# Reading a nanobody interface on a MarR-type repressor domain

A histidine sits near the middle of this binding site, on a helix of the target. It is aromatic, partly polar and able to carry a charge, so it can suit several kinds of neighbor. Around it lie a greasy patch of leucine and alanine, a glutamate on either side of the site, and a strand edge that carries an arginine.

The target is the HTH marR-type domain-containing protein, a member of a family of DNA-binding transcription regulators. The binder is a nanobody, a single antibody domain that makes most of its contacts through three loops, CDR1, CDR2 and CDR3. Residues are numbered sequentially along each chain. All the structures and all the verdicts on binding below were computed; none was measured.

Target sequence: MTFDKTTSAGYLVNHMARLFAGALRDSVAELGLTPGTFPAMLELWAQDGLTQADLTRRLDIEQATMARTLARMQRDGLILRRPDPDDARRSLIYLTEHGRALHGPATDRAQQVNRRALAQLSPEERRAFINTAQRVIDALRPS

Starting binder sequence: DVQLVESGGGLVQPGGSLRLSCAASESTFFKYTNAWYRQGPGEQRELVAVIITTGYTIYADSVKGRFTISRDNAKNMVYLLMSNLRPEDTAVYYCNRAPRSPWGQGTQVTVSS

Predicted structure:
């Protein structure tokens, strides 16, 4: 079996991911967000009071990378930390008022990127694309 | 600790205008996201306007279209231009940054005929 990048799912998805990240970076730069911070913001807009371990697990990234991302988000005033009342060894991560206020503008811009990226697909194709992508993600997650 | 001085408040008639100013003891204060807040009698302090490091601005719905936040990096100042003032805008106005510094004394804005 010969490897062919034009039909390789991994090659295509990685290329698509780079193009999505570039488009998102351009779209949310004015808001002080990046492709690196945006996924963590999405989790926190949905559920406040998460730990670093919670975010690492949800986003499937390394602890060291998440730590650097959170440090940048805290420096930029998007989040704050409070000691976990049930476990003093860890902190709960909360959005600041500023971080919360970015929810609408940021998701609007991400949706514009998605609309552009999927513009040539029918509604049925868009649903199939999303469903298939989720199944592939689930298959690649550890255990 | 950074010391914050808000100024420019006063008594104004409905429909009037005021410009609030925010000064800080350290020039690095204005390299962060800056914001104006207000606290009316018996109310909690609420976010009014934000200017992030890129210059992008965000406003509370109650003031959108009437208030303008701006920053002058050369003078190390943040401003809030308030237009078409209403009695419900009566409050003590505070500036701050993200991450938060200790609050200043604020500046009183009173809108009354």
């Amino acid at each position: 079996m010969t490897f062919d990048k034009t039909t390789s799912a991994g090659y295509l998805v990685n290329h698509m991911a780079r193009l999505f990240a570039g488009a998102l970076r351009d779209s949310v730069a004015e808001l002080g967000l990046t492709p690196g911070t945006f996924p963590a913001m999405l989790e926190l807009w949905a559920q406040d009071g998460l730990t670093q371990a919670d975010l690492t697990r949800r986003l499937d990234i390394e602890q060291a990378t998440m730590a650097r991302t959170l440090a940048r988000m805290q420096r930029d005033g998007l989040i704050l930390r409070r000691p976990d009342p049930d476990d003093a060894r860890r902190s709960l991560i909360y959005l600041t008022e500023h971080g919360r206020a970015l929810h609408g503008p940021a998701t609007d811009r991400a949706q514009q990127v998605n609309r552009r990226a999927l513009a040539q697909l029918s509604p049925e194709e868009r649903r199939a694309f999303i469903n298939t992508a989720q199944r592939v993600i689930d298959a690649l997650r550890p255990s | 600790d950074v010391q914050l001085v808000e100024s420019g408040g006063g008594l104004v008639q409905p429909g009037g205008s005021l410009r609030l100013s925010c000064a800080a003891s350290e020039s690095t204060f204005f390299k962060y996201t800056n914001a104006w807040y207000r606290q009316g009698p018996g109310e909690q302090r609420e976010l009014v306007a934000v200017i992030i490091t890129t210059g992008y601005t965000i406003y509370a719905d109650s003031v959108k279209g009437r208030f303008t936040i701006s920053r002058d990096n050369a003078k190390n100042m943040v401003y809030l231009l308030m237009s078409n003032l209403r009695p419900e805008d009566t409050a003590v106005y505070y500036c701050n940054r993200a991450p938060r510094s200790p609050w200043g004394q604020g500046t009183q804005v009173t809108v009354s005929s």

The histidine is target His98. In the starting model, binder Thr33 (CDR1) and Ile52 (CDR2) packed against it. CDR2 also reached target Glu30, Leu31, Ala101 and Leu102, while in CDR3 Ala98 lay on target Gly77 and Arg100 formed a salt bridge with target Glu97. Each variant below was built on the incumbent, the best design up to that point.

## T28S/T54S

Both substitutions swapped threonine for serine, which keeps the hydroxyl and drops a methyl group. Binder Thr28, in CDR1, had no steady contact. Binder Thr54, in CDR2, packed on target Glu30 and hydrogen-bonded to its backbone through its side chain.

The predicted binding outcome for T28S/T54S, with the incumbent as the point of comparison, was a loss, and the starting design stayed in place. The model gave no reliable placement for either serine. The missing methyl at position 54 may have weakened the packing on Glu30, though the two changes were not separated.

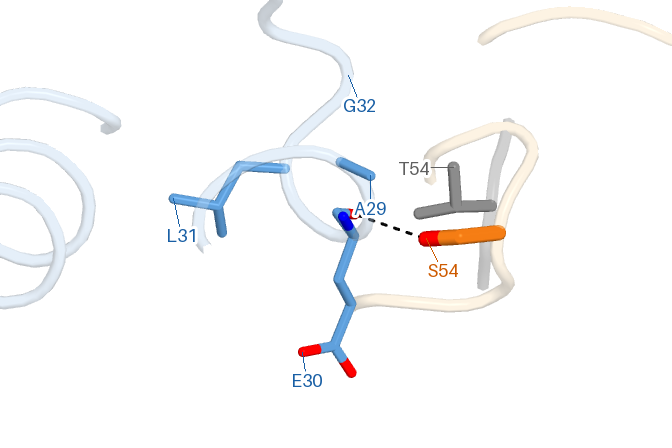
Close-up of T54S near target residues Ala29, Glu30, Leu31 and Gly32, with the old side chain in gray, the new one in orange and the target in blue. The close-ups each come from a single predicted structure, whose polar contacts are dashed; some don't hold up in repeat predictions, and the text doesn't count them.

## Y32S/T54E/A98Y/R100N

This variant touched all three loops. Binder Tyr32 made only light contact with target Arg75. Thr54 held target Glu30 as before, Ala98 packed on target Gly77, and Arg100 paired with target Glu97.

Adding Y32S/T54E/A98Y/R100N to the binder was predicted to make binding weaker, so the incumbent was kept. No trustworthy pose emerged, and the new contacts are unknown. One plausible contributor was Glu54, which placed a negative charge where the old residue had met the negatively charged Glu30 of the target.

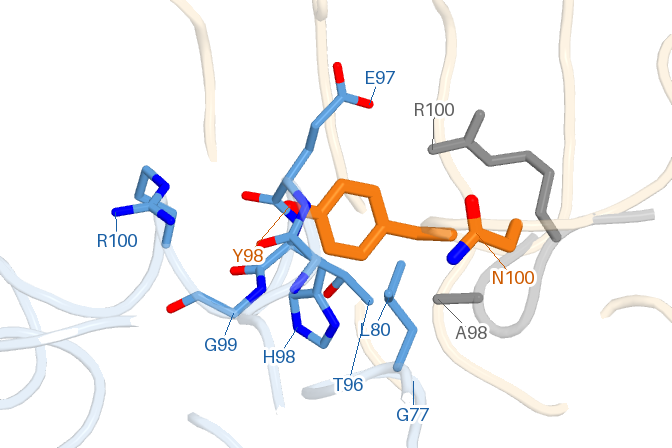
Close-up of A98Y and R100N, laid onto the earlier design's pose, near target residues Gly77, Leu80, Thr96, Glu97, His98, Gly99 and Arg100.

## Y32A/T33N/I58L/R100Y

Binder Tyr32 grazed target Arg75, and Thr33 packed on target His98. Ile58, at the far end of CDR2, lay against target Ala101 and Leu102. Arg100 still held its salt bridge with target Glu97.

The predicted outcome of Y32A/T33N/I58L/R100Y was to leave the complex with the target about as stable as before, and the incumbent stayed. Asn33 kept the packing on His98 and added a side-chain hydrogen bond to the backbone of target Asp76. Leu58 kept only Leu102, Tyr100 merely brushed target Gln74, Ala32 touched nothing steadily, and binder Ala98 lost Gly77. The new hydrogen bond may have offset the lost salt bridge.

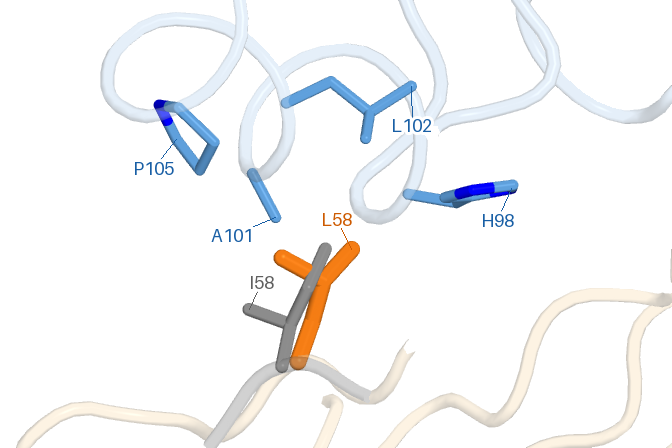
Close-up of I58L near target residues His98, Ala101, Leu102 and Pro105.

## K31S/T53W/R100D

Neither binder Lys31 in CDR1 nor Thr53 in CDR2 had a steady contact. Arg100 again brought its salt bridge with target Glu97, and R100D reversed its charge.

As a result of K31S/T53W/R100D, affinity was predicted to increase, and this variant became the new incumbent. Trp53 packed on target Gly32 and Asp76. Ser31 and Asp100 made no steady contact, and binder Ala98 lost its packing on Gly77. The broad aromatic surface of Trp53 is the likeliest source of the gain, since it made the only new contact, but the three changes arrived together.

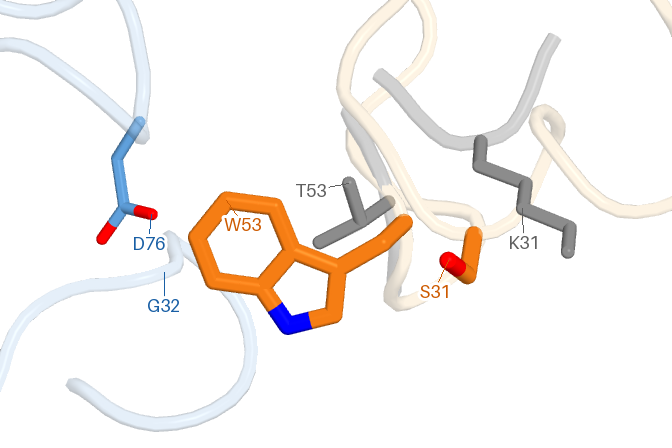
Close-up of T53W and K31S near target residues Gly32 and Asp76.

## I52L/W53T

Both substitutions fell in CDR2. Binder Ile52 now packed on target Leu31, and its neighbor Trp53 covered target Gly32 and Asp76.

Our calculations indicated that I52L/W53T strongly disfavored complex formation with the target, and the incumbent was retained. The model did not settle on a pose. Threonine is far smaller than tryptophan and has no aromatic ring, so it probably could not cover the same surface. How much Leu52 added to the damage cannot be told.

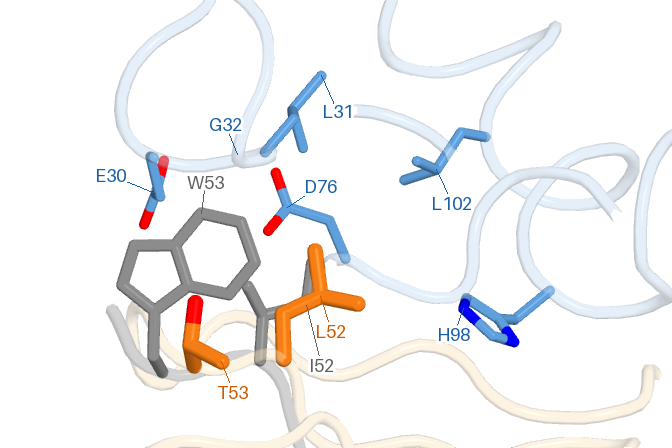
Close-up of I52L and W53T near target residues Glu30, Leu31, Gly32, Asp76, His98 and Leu102.

## I58L/A98H

Binder Ile58 packed on target Ala101 and Leu102. Ala98, in CDR3, made light contact with target Arg75, Asp76 and Gly77.

The predicted binding outcome for I58L/A98H, with the incumbent as the point of comparison, was a large gain, and the variant took over as incumbent. Binder His98 packed on target Gly77 and Leu80, and its side chain hydrogen-bonded to the backbone of target Ile79. Nearby, binder Pro99 packed on target Thr96, and Asp100 formed a salt bridge with target Arg82. Leu58 kept Leu102 but not Ala101. Histidine is both larger and more polar than alanine, which may explain much of the new contact, although I58L came with it.

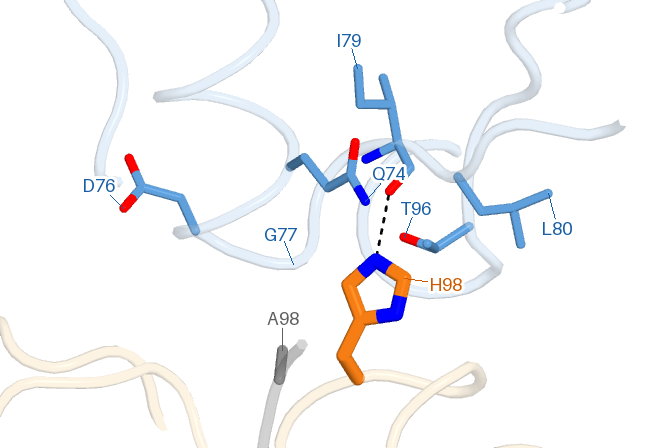
Close-up of A98H near target residues Gln74, Asp76, Gly77, Ile79, Leu80 and Thr96.

## W53T/T57R/D100N

Binder Trp53 packed on target Gly32 and Asp76, Thr57 had no steady contact, and Asp100 held the salt bridge with target Arg82.

Adding W53T/T57R/D100N to the binder was predicted to make binding much weaker, and the incumbent held its place. None of the three new side chains found a steady contact. Binder His98 shifted onto target His98, giving up Leu80 and the hydrogen bond to Ile79; binder Pro99 moved onto target Arg75; and Thr33 lost target His98. Asparagine has no charge with which to pair with Arg82, a likely part of the loss alongside the missing tryptophan.

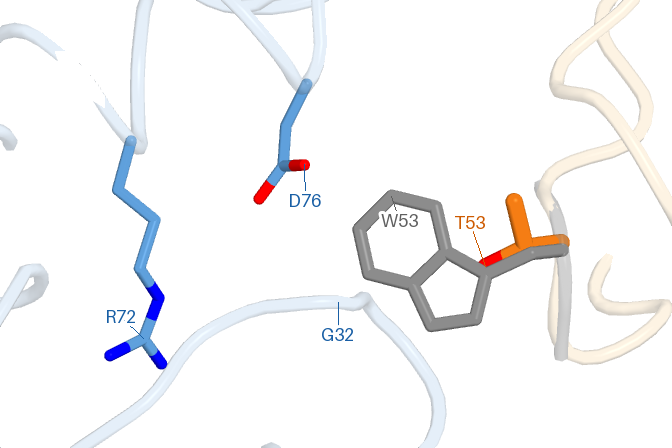
Close-up of W53T near target residues Gly32, Arg72 and Asp76.

## Y32L/L58F/H98T/D100N

Binder Tyr32 touched target Arg75 lightly, and Leu58 packed on target Leu102. Binder His98 packed on target Gly77 and Leu80 and bonded to the backbone of Ile79, while Asp100 paired with target Arg82.

The predicted outcome of Y32L/L58F/H98T/D100N was to destabilize the complex with the target severely, leaving the incumbent unchanged. The new side chains could not be placed reliably. Thr98 is smaller than histidine and lacks its ring, so it probably filled the space beside Gly77 and Leu80 poorly, but four simultaneous changes leave the blame shared.

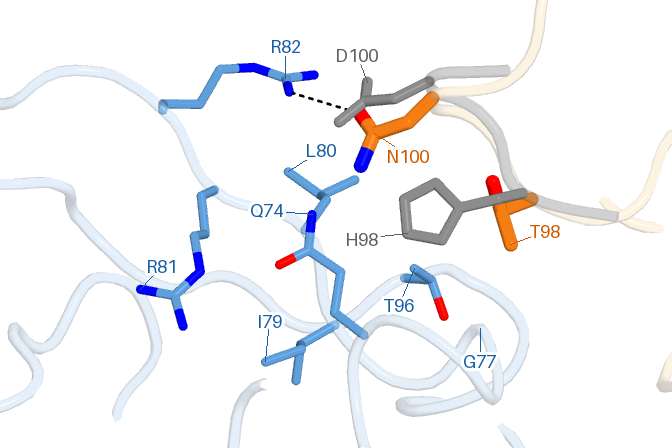
Close-up of H98T and D100N near target residues Gln74, Gly77, Ile79, Leu80, Arg81, Arg82 and Thr96.

## Y32R/I52Y

Binder Tyr32 sat lightly against target Arg75, and Ile52 packed on target Leu31.

As a result of Y32R/I52Y, affinity was predicted to decrease sharply, so the variant was set aside. No dependable pose was available to show new contacts. Arg32 would have put a second positive charge near target Arg75, and repulsion between the two may have contributed. The larger Tyr52 was changed at the same time and cannot be excluded.

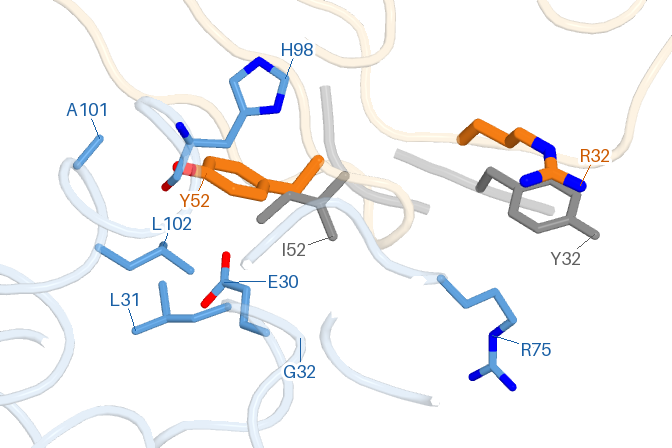
Close-up of I52Y and Y32R near target residues Glu30, Leu31, Gly32, Arg75, His98, Ala101 and Leu102.

## Y56W/R97G

Binder Tyr56, in CDR2, packed on target Glu30 and Leu31. Arg97, at the start of CDR3, touched target Gly77 only lightly.

Our calculations indicated that Y56W/R97G disfavored complex formation with the target, and the incumbent remained. Yet Trp56 kept Glu30 and Leu31 and also reached target Leu102 and Pro105, while Gly97 kept its light touch. Elsewhere, binder Leu58 traded Leu102 for Ala101, and Thr33 traded its packing on target His98 for a hydrogen bond to the backbone of Asp76. These contacts do not clearly explain the loss.

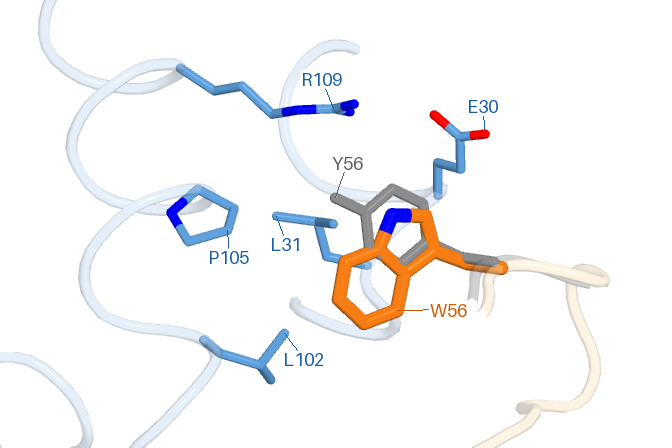
Close-up of Y56W near target residues Glu30, Leu31, Leu102, Pro105 and Arg109.

## V50N/H98Q

Binder Val50, at the base of CDR2, packed on target His98. Binder His98 packed on target Gly77 and Leu80 and bonded to the backbone of Ile79.

The predicted binding outcome for V50N/H98Q, with the incumbent as the point of comparison, was a large loss, and nothing was carried forward. The model offered no firm pose. Glutamine is polar, as histidine is, but has no aromatic ring, which may have cost packing on the strand. V50N remains an equally possible cause.

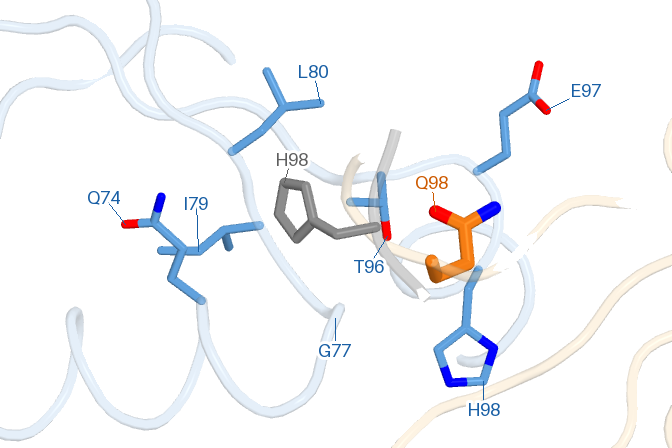
Close-up of H98Q near target residues Gln74, Gly77, Ile79, Leu80, Thr96, Glu97 and His98.

## Y56I/P99T/D100K

Binder Tyr56 packed on target Glu30 and Leu31, Pro99 on target Thr96, and Asp100 formed the salt bridge with target Arg82.

Adding Y56I/P99T/D100K to the binder was predicted to make binding much weaker, and the incumbent stood. Where the new side chains went could not be resolved. Lys100 replaced a negative charge with a positive one opposite Arg82, so attraction probably became repulsion. The other two changes may also have hurt.

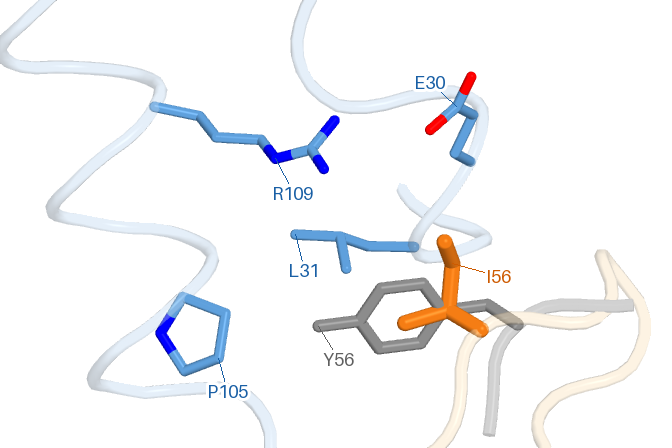
Close-up of Y56I near target residues Glu30, Leu31, Pro105 and Arg109.

## T33L/I52A/W53F/Y56L

Binder Thr33 packed on target His98, Ile52 on target Leu31, Trp53 on target Gly32 and Asp76, and Tyr56 on target Glu30 and Leu31.

The predicted outcome of T33L/I52A/W53F/Y56L was to destabilize the complex with the target severely, and the incumbent was kept. No reliable pose came out. Alanine offers much less greasy surface than isoleucine, so Ala52 probably packed less well against Leu31, but all four altered positions had been in contact.

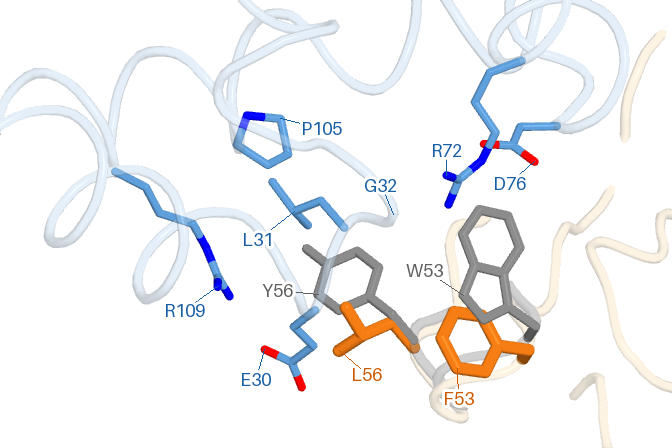
Close-up of Y56L and W53F, laid onto the earlier design's pose, near target residues Glu30, Leu31, Gly32, Arg72, Asp76, Pro105 and Arg109.

## W53F/D100L

Binder Trp53 covered target Gly32 and Asp76, and Asp100 paired with target Arg82.

As a result of W53F/D100L, affinity was predicted to decrease sharply, and the incumbent survived. Phe53 kept Gly32 but lost Asp76, and Leu100 had no steady contact. Binder Thr33 came off target His98, and binder His98 lost both Leu80 and its hydrogen bond to Ile79. Leucine carries no charge, so the salt bridge could not form; that and the smaller ring at position 53 are both candidates.

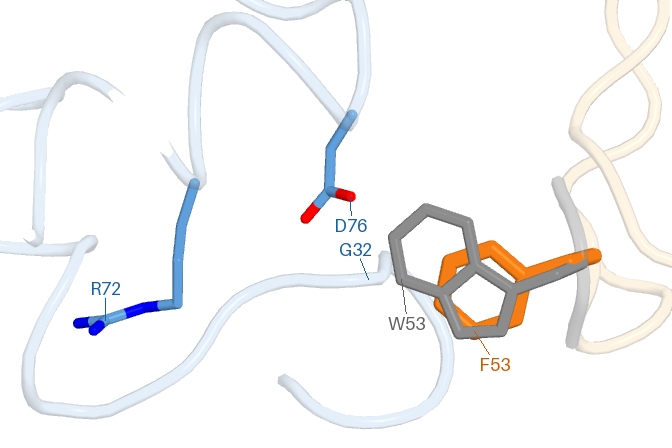
Close-up of W53F near target residues Gly32, Arg72 and Asp76.

## S31Y/Y32F/I52V/D100I

Binder Ser31 had no steady contact, Tyr32 brushed target Arg75, Ile52 packed on target Leu31, and Asp100 held target Arg82.

Our calculations indicated that S31Y/Y32F/I52V/D100I strongly disfavored complex formation with the target, so the incumbent did not change. The pose was too uncertain to read. Ile100, like any uncharged residue, could not replace the salt bridge, which probably mattered, though three other changes accompanied it.

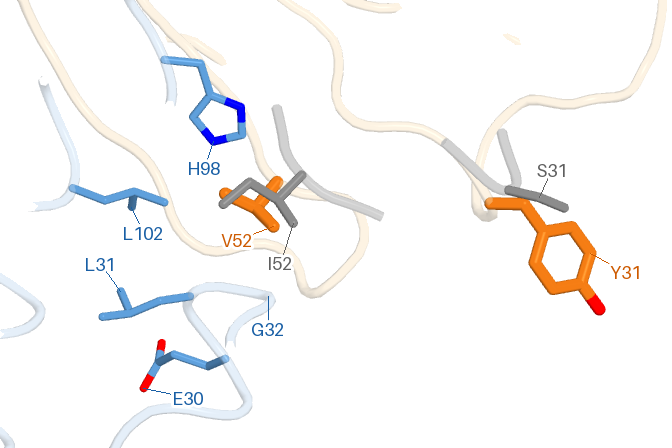
Close-up of I52V and S31Y near target residues Glu30, Leu31, Gly32, His98 and Leu102.

## F29V/F30E/Y32W/T33S

All four substitutions lay in CDR1. Binder Phe29 and Phe30 had no steady contact, Tyr32 lightly touched target Arg75, and Thr33 packed on target His98.

The predicted binding outcome for F29V/F30E/Y32W/T33S, with the incumbent as the point of comparison, was a gain, and the variant became the new incumbent. Trp32 still touched Arg75 only lightly, Ser33 made light contact with target Asp76 and His98, and Val29 and Glu30 of the binder touched nothing steadily. The contacts do not account for the improvement, and no single change can be credited.

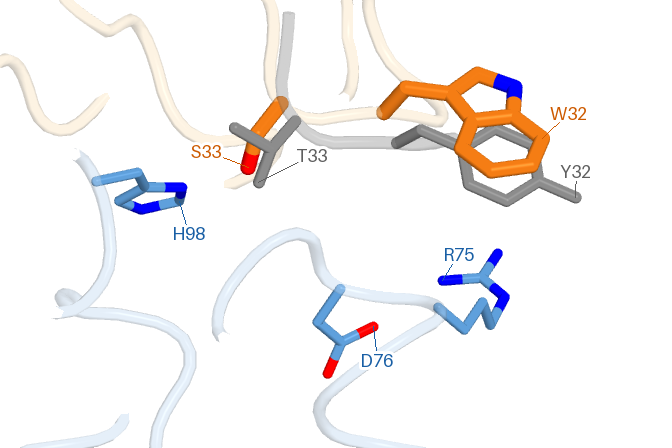
Close-up of T33S and Y32W near target residues Arg75, Asp76 and His98.

## S33T/V50I/I52E/D100T

Binder Ser33 lightly touched target Asp76 and His98, Val50 packed on target His98, Ile52 on target Leu31, and Asp100 paired with target Arg82.

Adding S33T/V50I/I52E/D100T to the binder was predicted to make binding much weaker, and the incumbent stayed. No pose was clear enough to interpret. Glu52 put a charge where a greasy side chain had met Leu31, a poor match that may have contributed along with the lost Asp100.

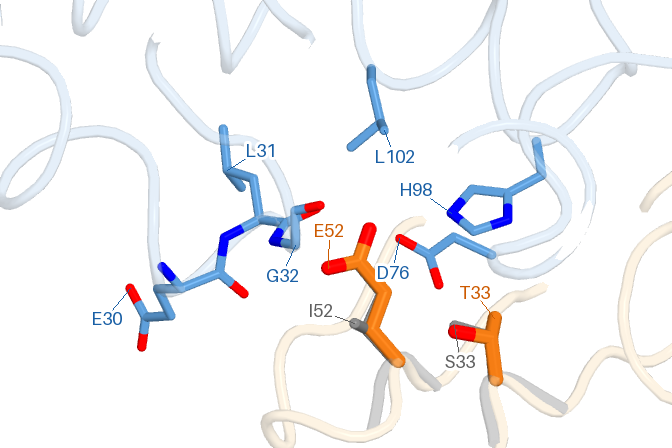
Close-up of I52E and S33T, laid onto the earlier design's pose, near target residues Glu30, Leu31, Gly32, Asp76, His98 and Leu102.

## S31K/L58Y/P99H/D100S

Binder Ser31 had no steady contact. Leu58 packed on target Leu102, Pro99 on target Thr96, and Asp100 held target Arg82.

The predicted outcome of S31K/L58Y/P99H/D100S was to destabilize the complex with the target severely, and the incumbent was kept. The new contacts could not be determined. Tyr58 is bulkier and more polar than leucine, perhaps a worse partner for Leu102, but the salt bridge was removed in the same variant.

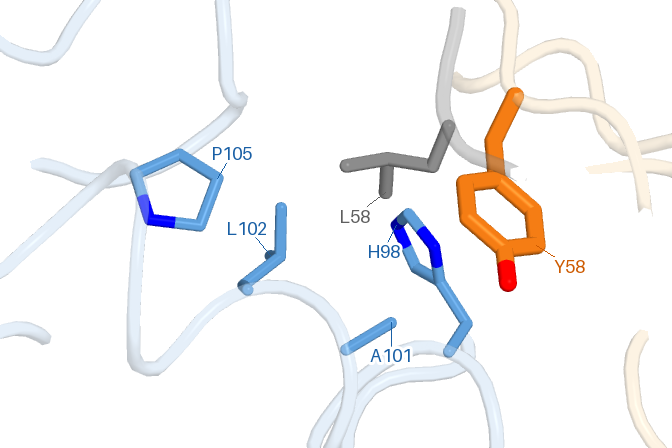
Close-up of L58Y near target residues His98, Ala101, Leu102 and Pro105.

## The best design

The best design overall was the F29V/F30E/Y32W/T33S variant, which also carried K31S, T53W, R100D, I58L and A98H from earlier steps. It was predicted to bind far better than the starting design.

Final binder sequence: DVQLVESGGGLVQPGGSLRLSCAASESTVESWSNAWYRQGPGEQRELVAVIIWTGYTLYADSVKGRFTISRDNAKNMVYLLMSNLRPEDTAVYYCNRHPDSPWGQGTQVTVSS

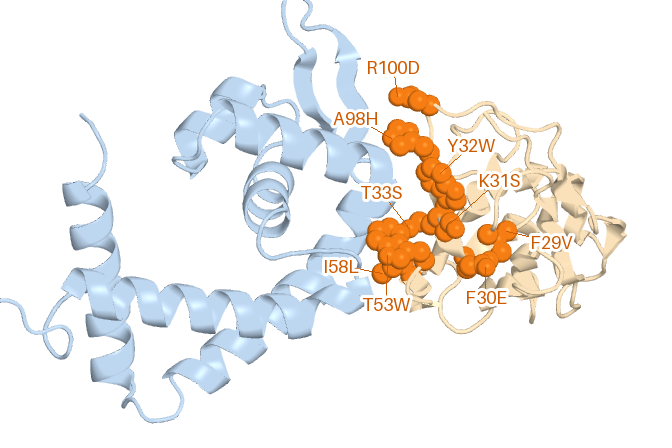
The whole final complex, with the target in pale blue, the binder in pale orange and the side chains that differ from the start as orange spheres.

## What this target wants from a binder

The predictions favored a CDR3 that meets the strand edge with a histidine and an acid. Binder His98 packed on target Gly77 and Leu80 and bonded to the backbone of Ile79; threonine and glutamine there accompanied large predicted losses. Once Asp100 had paired with target Arg82, every variant that replaced it fared far worse, whether the newcomer was neutral or positive. Other changes always came along, so the pattern is suggestive rather than proven. Pro99, on target Thr96, is best left alone on the same cautious grounds.

In CDR2, the predictions favored a large aromatic at position 53, over target Gly32 and Asp76. Tryptophan arrived with a gain, and variants reducing it to threonine or phenylalanine lost heavily. Position 52 wants isoleucine against target Leu31: leucine, valine, alanine, tyrosine and glutamate all appeared in much weaker variants. Thr54 and Tyr56, which grip target Glu30, had no successful replacement, and even the extra contacts of Trp56 came with a loss. Val50, against target His98, is also best kept. Leucine suited position 58, facing target Leu102, while phenylalanine and tyrosine appeared only in losing variants.

CDR1 is less clear. Trp32 and Ser33 belonged to a winning set, but their contacts were light. Outside the loops, the backbone of framework residue Leu47 hydrogen-bonded to target Glu97 in the final model, and Leu47 also packed on it; no variant tested that position.

What to avoid, on these predictions, is a positive or neutral side chain facing Arg82, a small one in place of Trp53, and a charged one against Leu31.